The starting design is a 124-residue nanobody that sits against the β-strands of a BON domain-containing protein from Hyphomicrobium, with its CDR3 running alongside one of them. The structures are models, and each effect on binding is a computed judgment of the modelled interface, with nothing measured. Numbering is sequential along each chain, with no antibody scheme.

Target sequence: MPLPMVRRWAIYRVNGEVFVQVGAQPSQGLAATEALRMASASGATHHIVEQIISRRAAIEQYARLQAMHL

Starting nanobody: QVQLVESGGGLVQPGGSLRLSCAASGFSSSSYTVAWFRQAPGKEREGVSWLFGSPISFTYVDSVKDRFTISRHNANNTVYLQMNMLKPEDTAIYYCAALHFNIRHEQTFRFSYWGQGTQVTVSS

Folding the sequences together gives this model.
């Protein structure tokens, strides 16, 4: 059976000419709120992007994002 | 083939205005993030303004906030940068750049398409 796809809203930080994902949220509103908080705290520009990805990819993404906090 | 062509640069006195154009071909600019960068002599290229397409939003580096306005005109597939109250420190080559979020779950994206640049000189 194919795994169901999930919808998320990724948060990307602008780092020079590169965007780096620094978060993800289940809804656009939560992502926009968190992106504003991150921008205020860091002084860097942030952008949110809708993602439709497999459940496996979402789990891997979550693990990567948690590791970045360390 | 994706191409971006800047125009509208020139020599202007402090306090003056210019409007830069970024004409896009080979894609619809509404499906891309478009940004303006600038590079002054001896300095690294820096981002100036970003136009994000989904959801639509605009942002600016602090040094140009309230003076510069980015906009998109879909009918002619062109992104503009209106620059008002220009200062000598705005002197630079201005580039437009485009990025398509080919969206799965990539951790990083890089601006893939760049124009040739247009010179802006603010001098009395």
């Amino acid at each position: 059976m194919p795994l169901p796809m999930v919808r998320r809203w990724a948060i990307y930080r602008v780092n020079g000419e590169v965007f780096v994902q620094v978060g993800a949220q289940p809804s656009q509103g939560l992502a926009a709120t968190e992106a504003l908080r991150m921008a205020s705290a860091s002084g860097a520009t942030h952008h949110i992007v809708e993602q439709i990805i497999s459940r496996r990819a979402a789990i891997e993404q979550y693990a990567r994002l948690q590791a970045m906090h360390l | 083939q994706v191409q971006l062509v800047e125009s509208g640069g020139g020599l202007v006195q402090p306090g003056g205005s210019l409007r830069l154009s970024c004409a896009a071909s080979g894609f619809s600019s509404s499906s891309y993030t478009v940004a303006w960068f600038r590079q002054a002599p001896g300095k690294e290229r820096e981002g100036v303004s970003w136009l994000f397409g989904s959801p639509i939003s605009f942002t600016y580096v602090d040094s140009v906030k309230d003076r510069f306005t980015i906009s998109r005109h879909n009918a002619n597939n062109t992104v503009y940068l209106q620059m008002n109250m220009l200062k000598p420190e705005d002197t630079a080559i201005y580039y437009c750049a485009a990025l398509h979020f080919n969206i799965r779950h990539e951790q990083t994206f890089r601006f893939s398409y760049w124009g040739q640049g247009t010179q802006v000189t603010v001098s009395s």

In CDR3, the binder's Gln107, Phe109 and Phe111 pair backbone to backbone with the target's Gln21, Phe19 and Glu17, respectively. The target's Phe19 side chain is surrounded by the binder's Phe52, Leu99, Phe101 and Phe111. The framework gathers around the target's Glu17, with Arg45 forming a salt bridge and Phe37 and Trp114 packing against it.

The first mutant carries p.Thr59Tyr, p.Leu99Glu and p.Glu106Val, and is likely a poorer binder than the starting design. In that design, Thr59 of CDR2 rests on the target's Thr45, while in CDR3 Leu99 lies against the target's Phe19 and Glu106 makes a backbone hydrogen bond to its Tyr12. The mutant cannot be placed reliably, so its contacts are unknown. I suspect the cost of putting a carboxylate against the Phe19 ring.

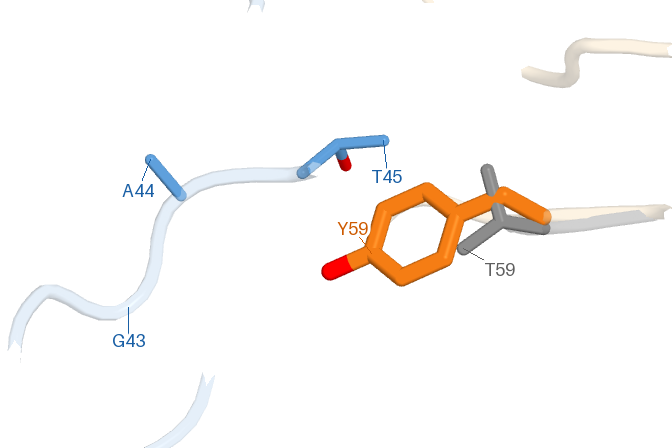
The p.Thr59Tyr mutation, laid onto the earlier pose near the target's Gly43, Ala44 and Thr45, with the old side chain gray, the new one orange and target residues blue. Dashes in these pictures mark polar contacts in a single prediction; the text follows the consensus of the predictions, so the two can differ.

With p.Phe52Ser and p.Phe111Trp, the interface is predicted to bind far worse. Phe52 in CDR2 covers the target's Phe19 and His47, and Phe111 lies against its Glu17 and Phe19. No convincing complex emerges. Serine would leave a gap on one side of the target's Phe19, and tryptophan may crowd the other.

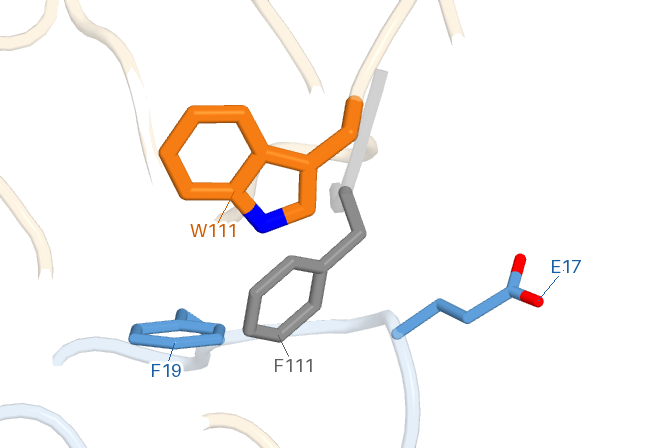
The p.Phe111Trp mutation beside the target's Glu17 and Phe19.

Between the starting design and a mutant with p.Phe101Ile, p.Arg104Thr and p.Phe111Asn, the better predicted binder is the starting design, by a wide margin. Arg104 only grazes the target's Gln51, but Phe101, also in CDR3, packs against its Phe19 and Val49. Removing that ring along with Phe111 strips away much of the cover around the target's Phe19, which could explain why the placement becomes uncertain.

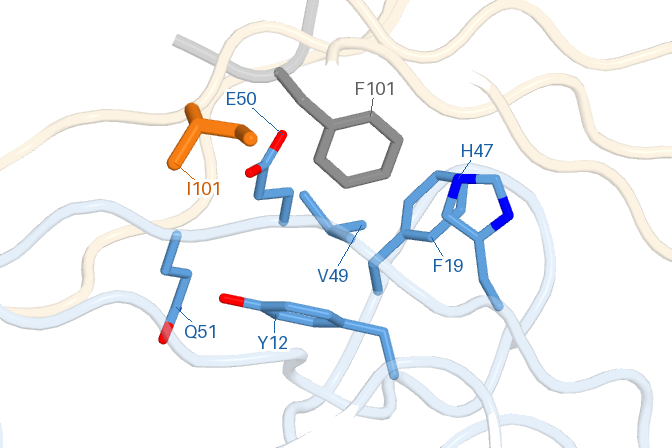
The p.Phe101Ile mutation among the target's Tyr12, Phe19, His47 and Val49.

Combining p.Leu99Glu with p.His105Ile likely gives a poorer binder than the starting design. His105 in CDR3 leans on the target's Ile53 and on Ala57 in a helix, neighbours that ought to tolerate isoleucine. The pose is unresolved, and the repeat of Glu99 strengthens my suspicion about charge beside the target's Phe19, though it does not isolate it.

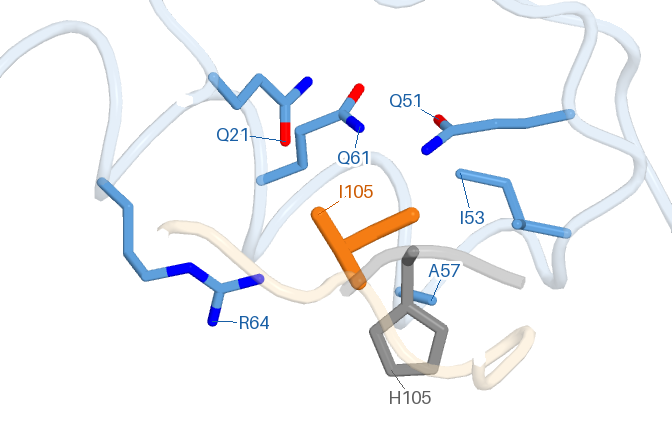
The p.His105Ile mutation near the target's Ile53, Ala57 and Gln61.

For the mutant with p.Arg104Glu, p.Thr108Val and p.Phe109Tyr, all in CDR3, the interface is predicted to bind better. Thr108 merely brushes the target strand, whereas Val108 packs against its Val18 and Val20. Swapping a hydroxyl for a methyl keeps the strand-friendly branched shape and suits those nonpolar neighbours. Tyr109 retains the packing on the target's Tyr12 and the backbone bond to its Phe19, and Glu104 trades a glancing contact with the target's Gln51 for one with Ile53. Valine offers the clearest explanation, but the mutations share the credit, and together they become the best design so far.

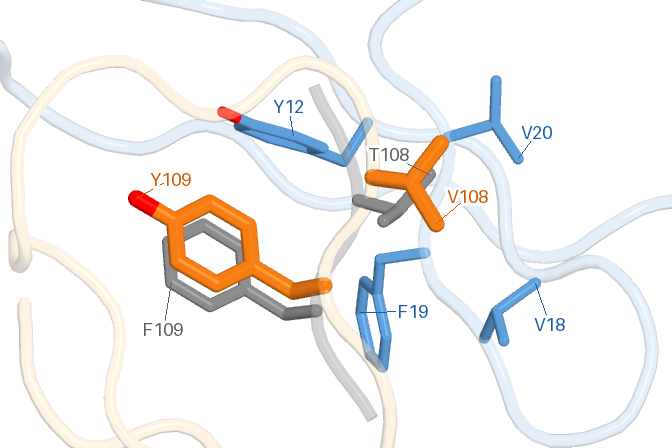
The p.Phe109Tyr and p.Thr108Val mutations along the target's Tyr12, Val18, Phe19 and Val20.

Set against a mutant with p.Phe101Leu and p.Phe111Val, the best design so far is much the better predicted binder. Phe101 now reaches the target's Tyr12, Phe19, His47 and Val49, and Phe111 still flanks Phe19. Both replacements are hydrophobic, yet the mutant has no dependable pose, suggesting that this patch needs the size and flat face of a ring at one or both positions.

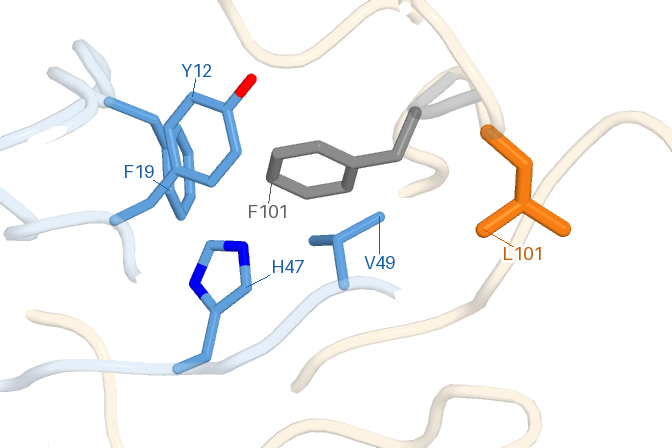
The p.Phe101Leu mutation facing the target's Tyr12, Phe19, His47 and Val49.

Together, p.Phe52Thr, p.Phe101Pro and p.Tyr109Ile likely make a far poorer binder than the best design so far. They remove the rings that meet the target's Tyr12, Phe19 and His47, and the model cannot settle on a complex. The smaller side chains presumably leave that aromatic surface poorly covered.

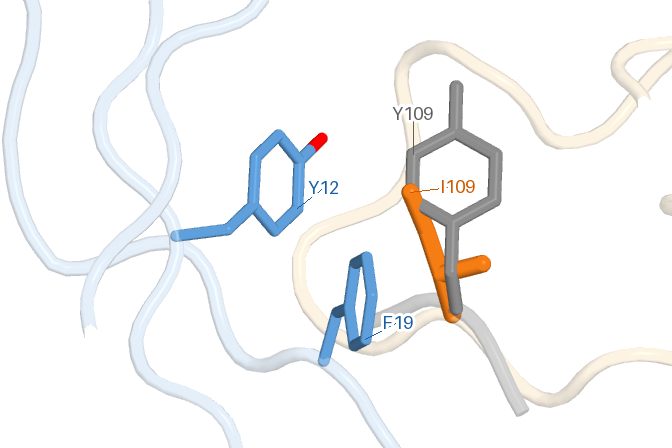
The p.Tyr109Ile mutation next to the target's Tyr12 and Phe19.

With p.Phe101Gly, p.Glu106Pro and p.Gln107Asn, the computed interface binds far worse. Glycine discards the ring at 101 entirely. Binder residues 106 and 107 make backbone bonds to the target's Tyr12 and Gln21, and both proline and asparagine are poor strand formers. The pose is too uncertain to show whether lost packing or a distorted backbone matters more.

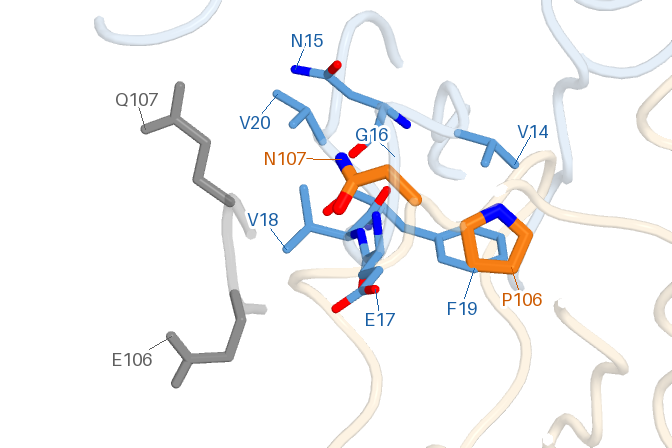
The p.Gln107Asn and p.Glu106Pro mutations, laid onto the earlier pose, with the target's Val14 through Val20 drawn.

Of the best design so far and a mutant with p.Phe52Trp and p.Glu106Asp, the former is expected to bind far better. Trp52 keeps the packing on the target's Phe19 and His47 and adds a hydrogen bond to His47, while Asp106 loses the backbone bond to the target's Tyr12 and hardly reaches it. Elsewhere, the binder's Ser54 gains a backbone bond to the target's Glu50 and Tyr109 gains contact with Phe19, but Trp50 leaves the target's Phe19 and Val108 leaves its Val18. This mixed exchange does not readily explain so large a drop.

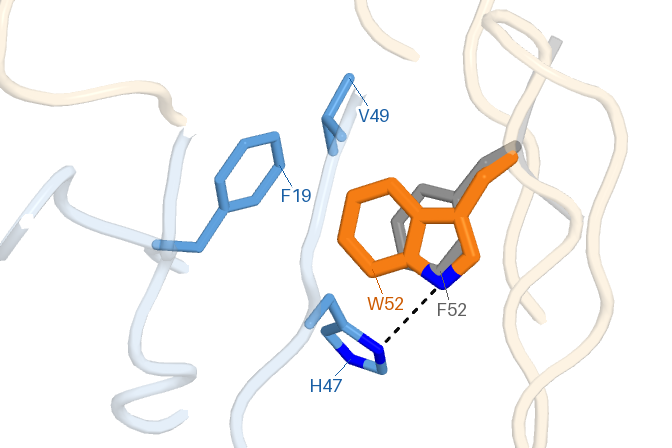
The p.Phe52Trp mutation by the target's Phe19, His47 and Val49, with the old binder laid onto the new pose.

Introducing p.Phe101Lys and p.Tyr109Pro likely yields a far poorer binder than the best design so far, and the placement is unreliable. Lysine brings a charge to where Phe101 meets the target's aromatic patch. Proline gives up the ring against the target's Tyr12 and lacks the amide hydrogen needed for regular strand pairing with its Phe19.

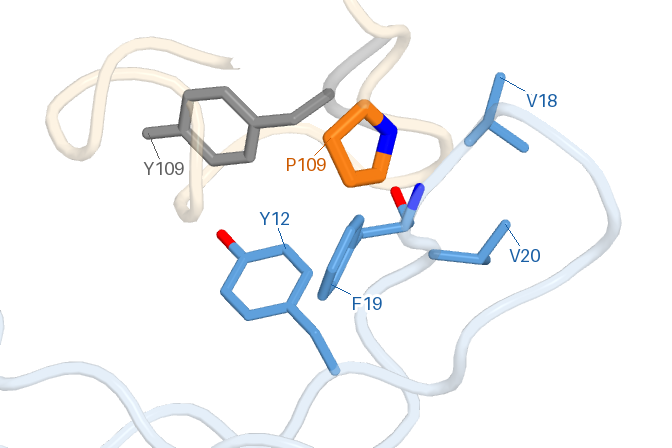
The p.Tyr109Pro mutation, laid onto the earlier pose beside the target's Tyr12, Val18, Phe19 and Val20.

For p.Leu99Phe, p.Val108Arg and p.Phe111Met, the interface is predicted to bind far worse. Arginine is a long, charged substitute for a valine tucked against the target's Val18 and Val20. The other mutations keep the surroundings of the target's Phe19 nonpolar but reshape them. With no trustworthy pose, either effect could be responsible.

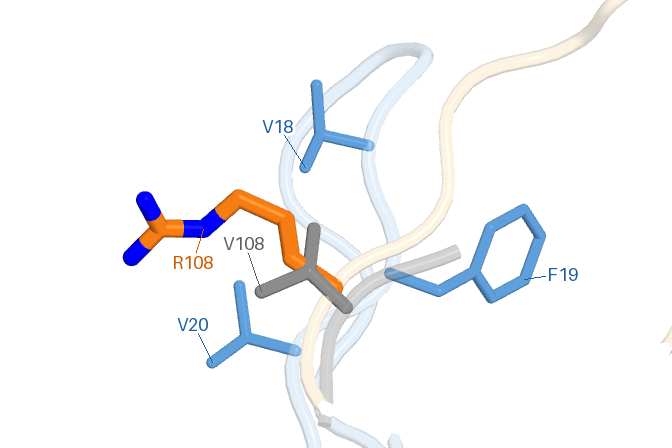
The p.Val108Arg mutation opposite the target's Val18, Phe19 and Val20.

Compared with a mutant carrying p.Phe52Tyr, p.Ser57Asn and p.Tyr109Arg, the best design so far is by far the stronger predicted binder. Ser57 in CDR2 only skims the target's His47, so I look first at the others. Tyr52 adds a hydroxyl near the target's Phe19, and Arg109 replaces the ring against its Tyr12 with a flexible cation. No clear binding mode remains to test either idea.

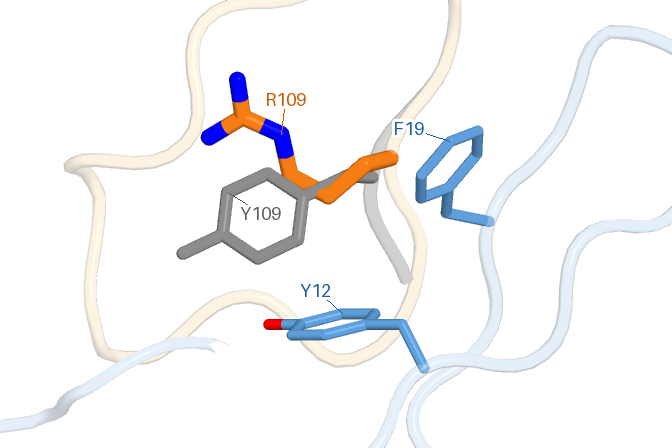
The p.Tyr109Arg mutation near the target's Tyr12 and Phe19.

The set p.Phe52Ile, p.Glu106Phe and p.Gln107Asn is likely a far poorer binder than the best design so far. Isoleucine probably cannot span the target's Phe19 and His47 as Phe52 does, and the changes at 106 and 107 may disturb the backbone bonds to the target's Tyr12 and Gln21. The model offers no firm placement.

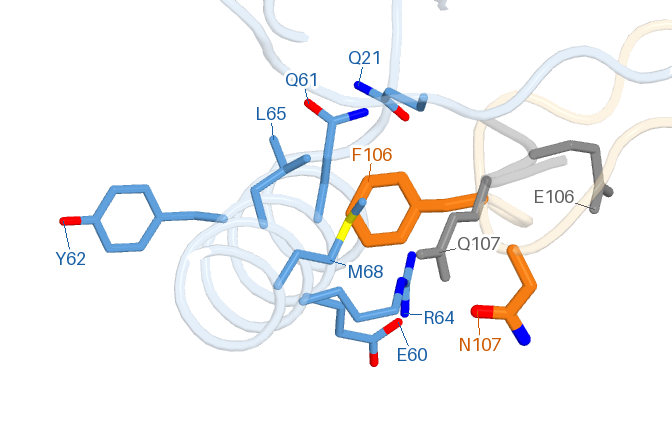
The p.Gln107Asn and p.Glu106Phe mutations, with the target's Gln21, Gln61, Arg64 and Leu65 among the residues drawn.

With p.Phe52Tyr, p.Phe101Leu and p.Tyr109Trp, the modelled interface binds far worse. These look like conservative swaps, but all fall on side chains that meet the target's Tyr12, Phe19 or His47, and the pose becomes doubtful. Shape seems to matter here as well as chemical class.

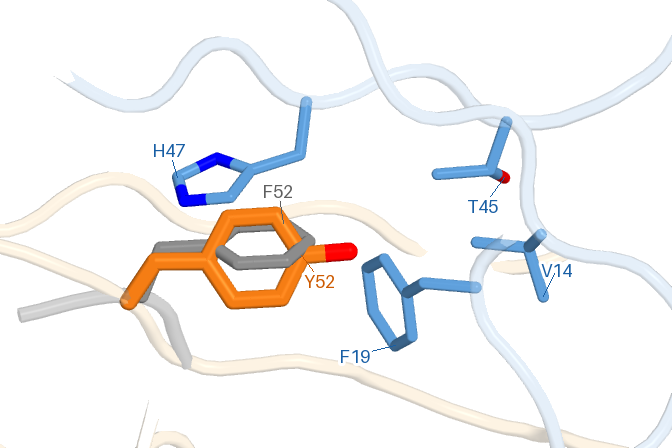
The p.Phe52Tyr mutation, laid onto the earlier pose near the target's Val14, Phe19, Thr45 and His47.

Between the best design so far and a mutant with p.Phe52Trp, p.Ile103Pro and p.Gln107Leu, the better predicted binder is the mutant. The pose shifts, and Trp52 extends beyond the target's Phe19 and His47 to its Tyr12 and Val49. In CDR3, Ile103 has no steady contact, whereas Pro103 packs on the target's Ile53 and makes a backbone hydrogen bond to Gln61 in the helix. Leu107 keeps the backbone pairing with the target's Gln21 and lies against Gln21, Gln61 and Arg64, whose aliphatic stems can suit a leucine.

The binder's Trp50 moves from the target's Val14 and Phe19 to His47, Pro55 gains the target's Glu50 and Gln51, and Phe101 gives up Val49. Since Trp52 fares badly alongside Asp106, its value probably depends on its company. All three mutations are carried forward.

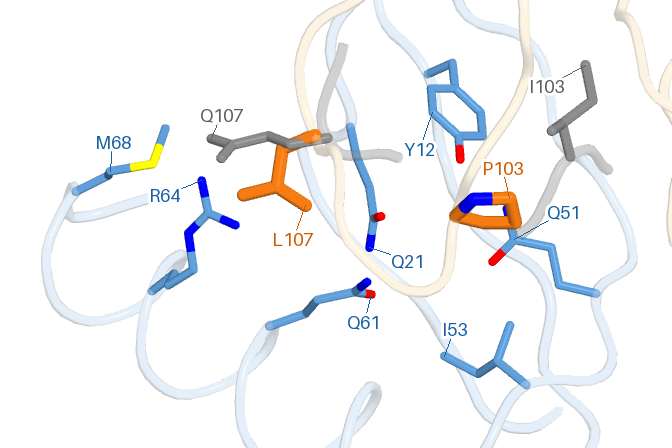
The p.Gln107Leu and p.Ile103Pro mutations near the target's Gln21, Ile53, Gln61 and Arg64.

Adding p.Thr59Ser, p.Tyr109Lys and p.Phe111Lys likely makes a far poorer binder than the best design so far. Thr59 now rests on the target's His47, and both Tyr109 and Phe111 pack against its Phe19. The mutant has no credible pose. Lysine at 111 might seem a good partner for the target's Glu17, but any such attraction apparently fails to offset the lost packing.

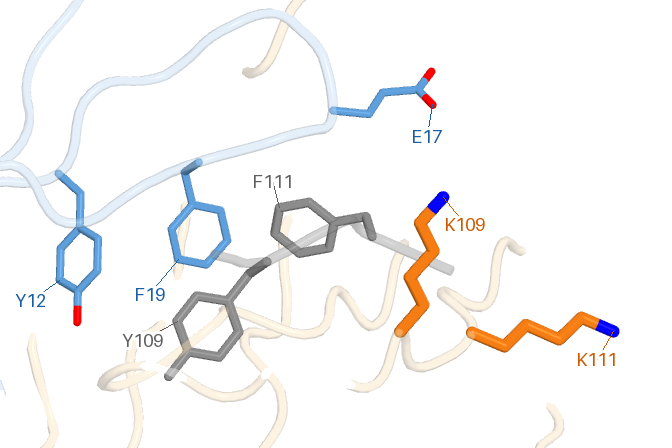
The p.Tyr109Lys and p.Phe111Lys mutations, laid onto the earlier pose by the target's Tyr12, Glu17 and Phe19.

For p.Gly53Pro and p.His105Thr, the interface is predicted to bind better. Binder position 53 in CDR2 makes no steady contact before or after, and Thr105, like the histidine, only grazes the target's Gln61 and Arg64. Elsewhere, Thr59 gains a hydrogen bond to the target's His47, and Pro55 loses the target's Ile52. Proline may stiffen CDR2 in a useful shape, but the mutated residues' own contacts do not explain the gain. This becomes the best design so far.

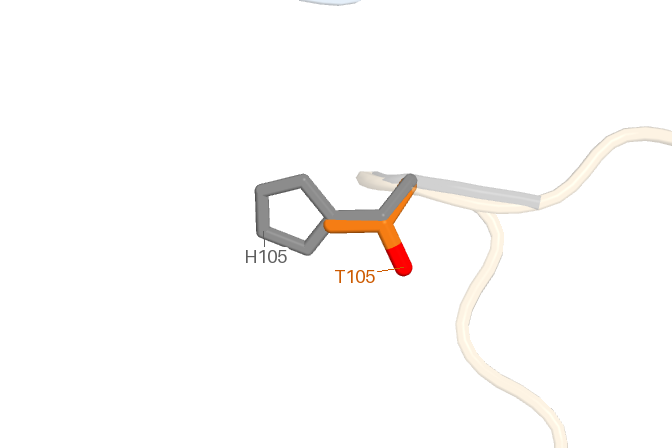
The p.His105Thr mutation, with no target residue close enough to be drawn.

Against a mutant with p.Thr59Ile, p.Pro103Leu and p.Tyr109Ile, the best design so far is the better predicted binder by a large margin. Ile59 still packs on the target's His47 but has no hydroxyl to bond with it. Leu103 loses proline's contacts with the target's Gln51 and Gln61. Ile109 keeps the backbone pairing and the contact with the target's Tyr12, but no longer packs on Phe19. The binder's Leu99 also leaves Phe19, and Pro55 leaves Gln51. Trp50 moves from the target's His47 to Phe19 and Glu106 regains its backbone bond to Tyr12, apparently too little to compensate.

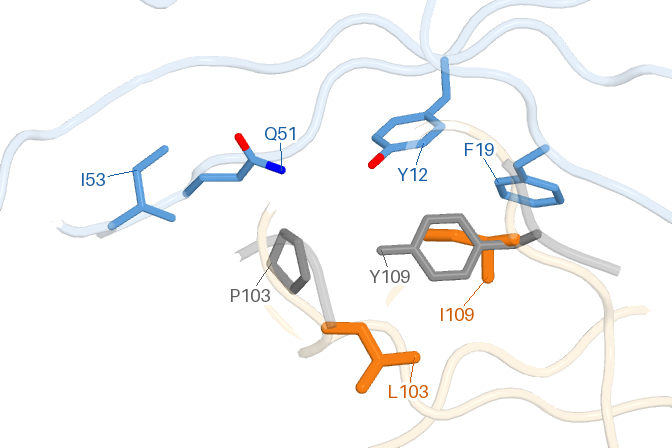
The p.Tyr109Ile and p.Pro103Leu mutations with the target's Tyr12, Phe19, Gln51 and Ile53.

The combination of p.Ser54Asp, p.Ser57Val and p.Thr105Leu is likely a far poorer binder than the best design so far. In CDR2, Asp54 loses serine's faint contact with the target's Ile52, and Val57 goes from skimming the target's Val49 to packing on His47. Leu105 stays peripheral to the target's helix. Meanwhile, Thr59 loses both its packing and its hydrogen bond with the target's His47, and Pro55 loses Glu50. Valine may be displacing a better partner for His47.

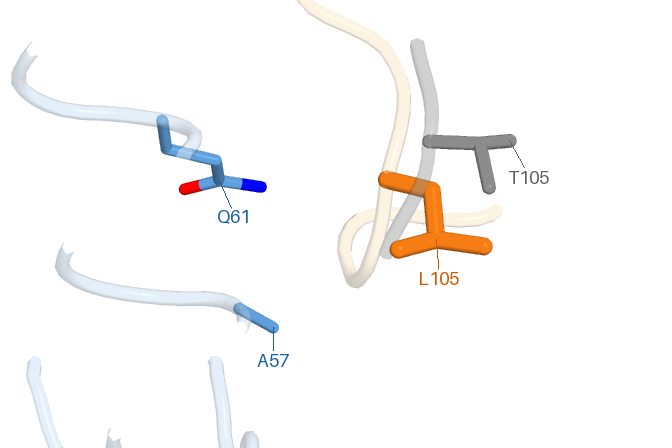
The p.Thr105Leu mutation near the target's Ala57 and Gln61.

The best design overall therefore carries p.Phe52Trp, p.Gly53Pro, p.Ile103Pro, p.Arg104Glu, p.His105Thr, p.Gln107Leu, p.Thr108Val and p.Phe109Tyr. It is predicted to bind far better than the starting design, with a confidently modelled interface in which Glu104 now also hydrogen-bonds to the target's Ser54.

Final nanobody: QVQLVESGGGLVQPGGSLRLSCAASGFSSSSYTVAWFRQAPGKEREGVSWLWPSPISFTYVDSVKDRFTISRHNANNTVYLQMNMLKPEDTAIYYCAALHFNPETELVYRFSYWGQGTQVTVSS

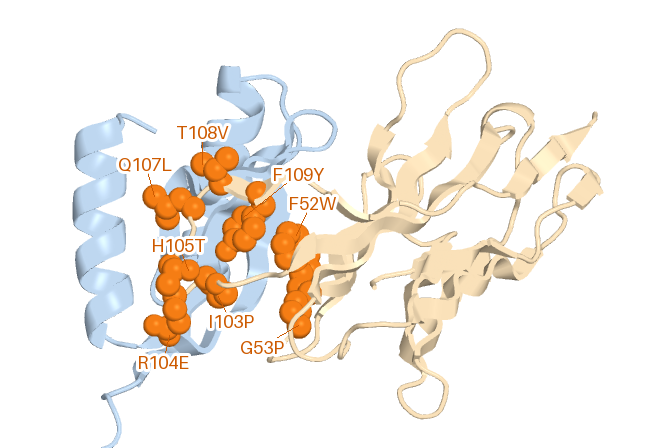
The whole final complex, with the target pale blue, the binder pale orange and the side chains that differ from the start as orange spheres.

The predictions favor a binder that pairs its CDR3 backbone with the target's Glu17, Phe19 and Gln21, and covers the patch around the target's Tyr12, Phe19 and His47 with well-fitted nonpolar side chains. Here those are Trp52, Leu99, Phe101, Tyr109 and Phe111, with framework Arg45 answering the charge of the target's Glu17. Around that core, they favor a compact hydrophobe at binder position 108 for the target's Val20, leucine at 107 and proline at 103 toward the helix, and a hydroxyl at 59 for the target's His47.

They disfavor charge beside the target's Phe19, shrinking the rings at 52, 101, 109 or 111, and proline within the paired strand. Because mutations always come in groups, these preferences are inferred from combinations. The predicted gains come from keeping the core aromatic and its backbone pairing intact while improving the fit around it.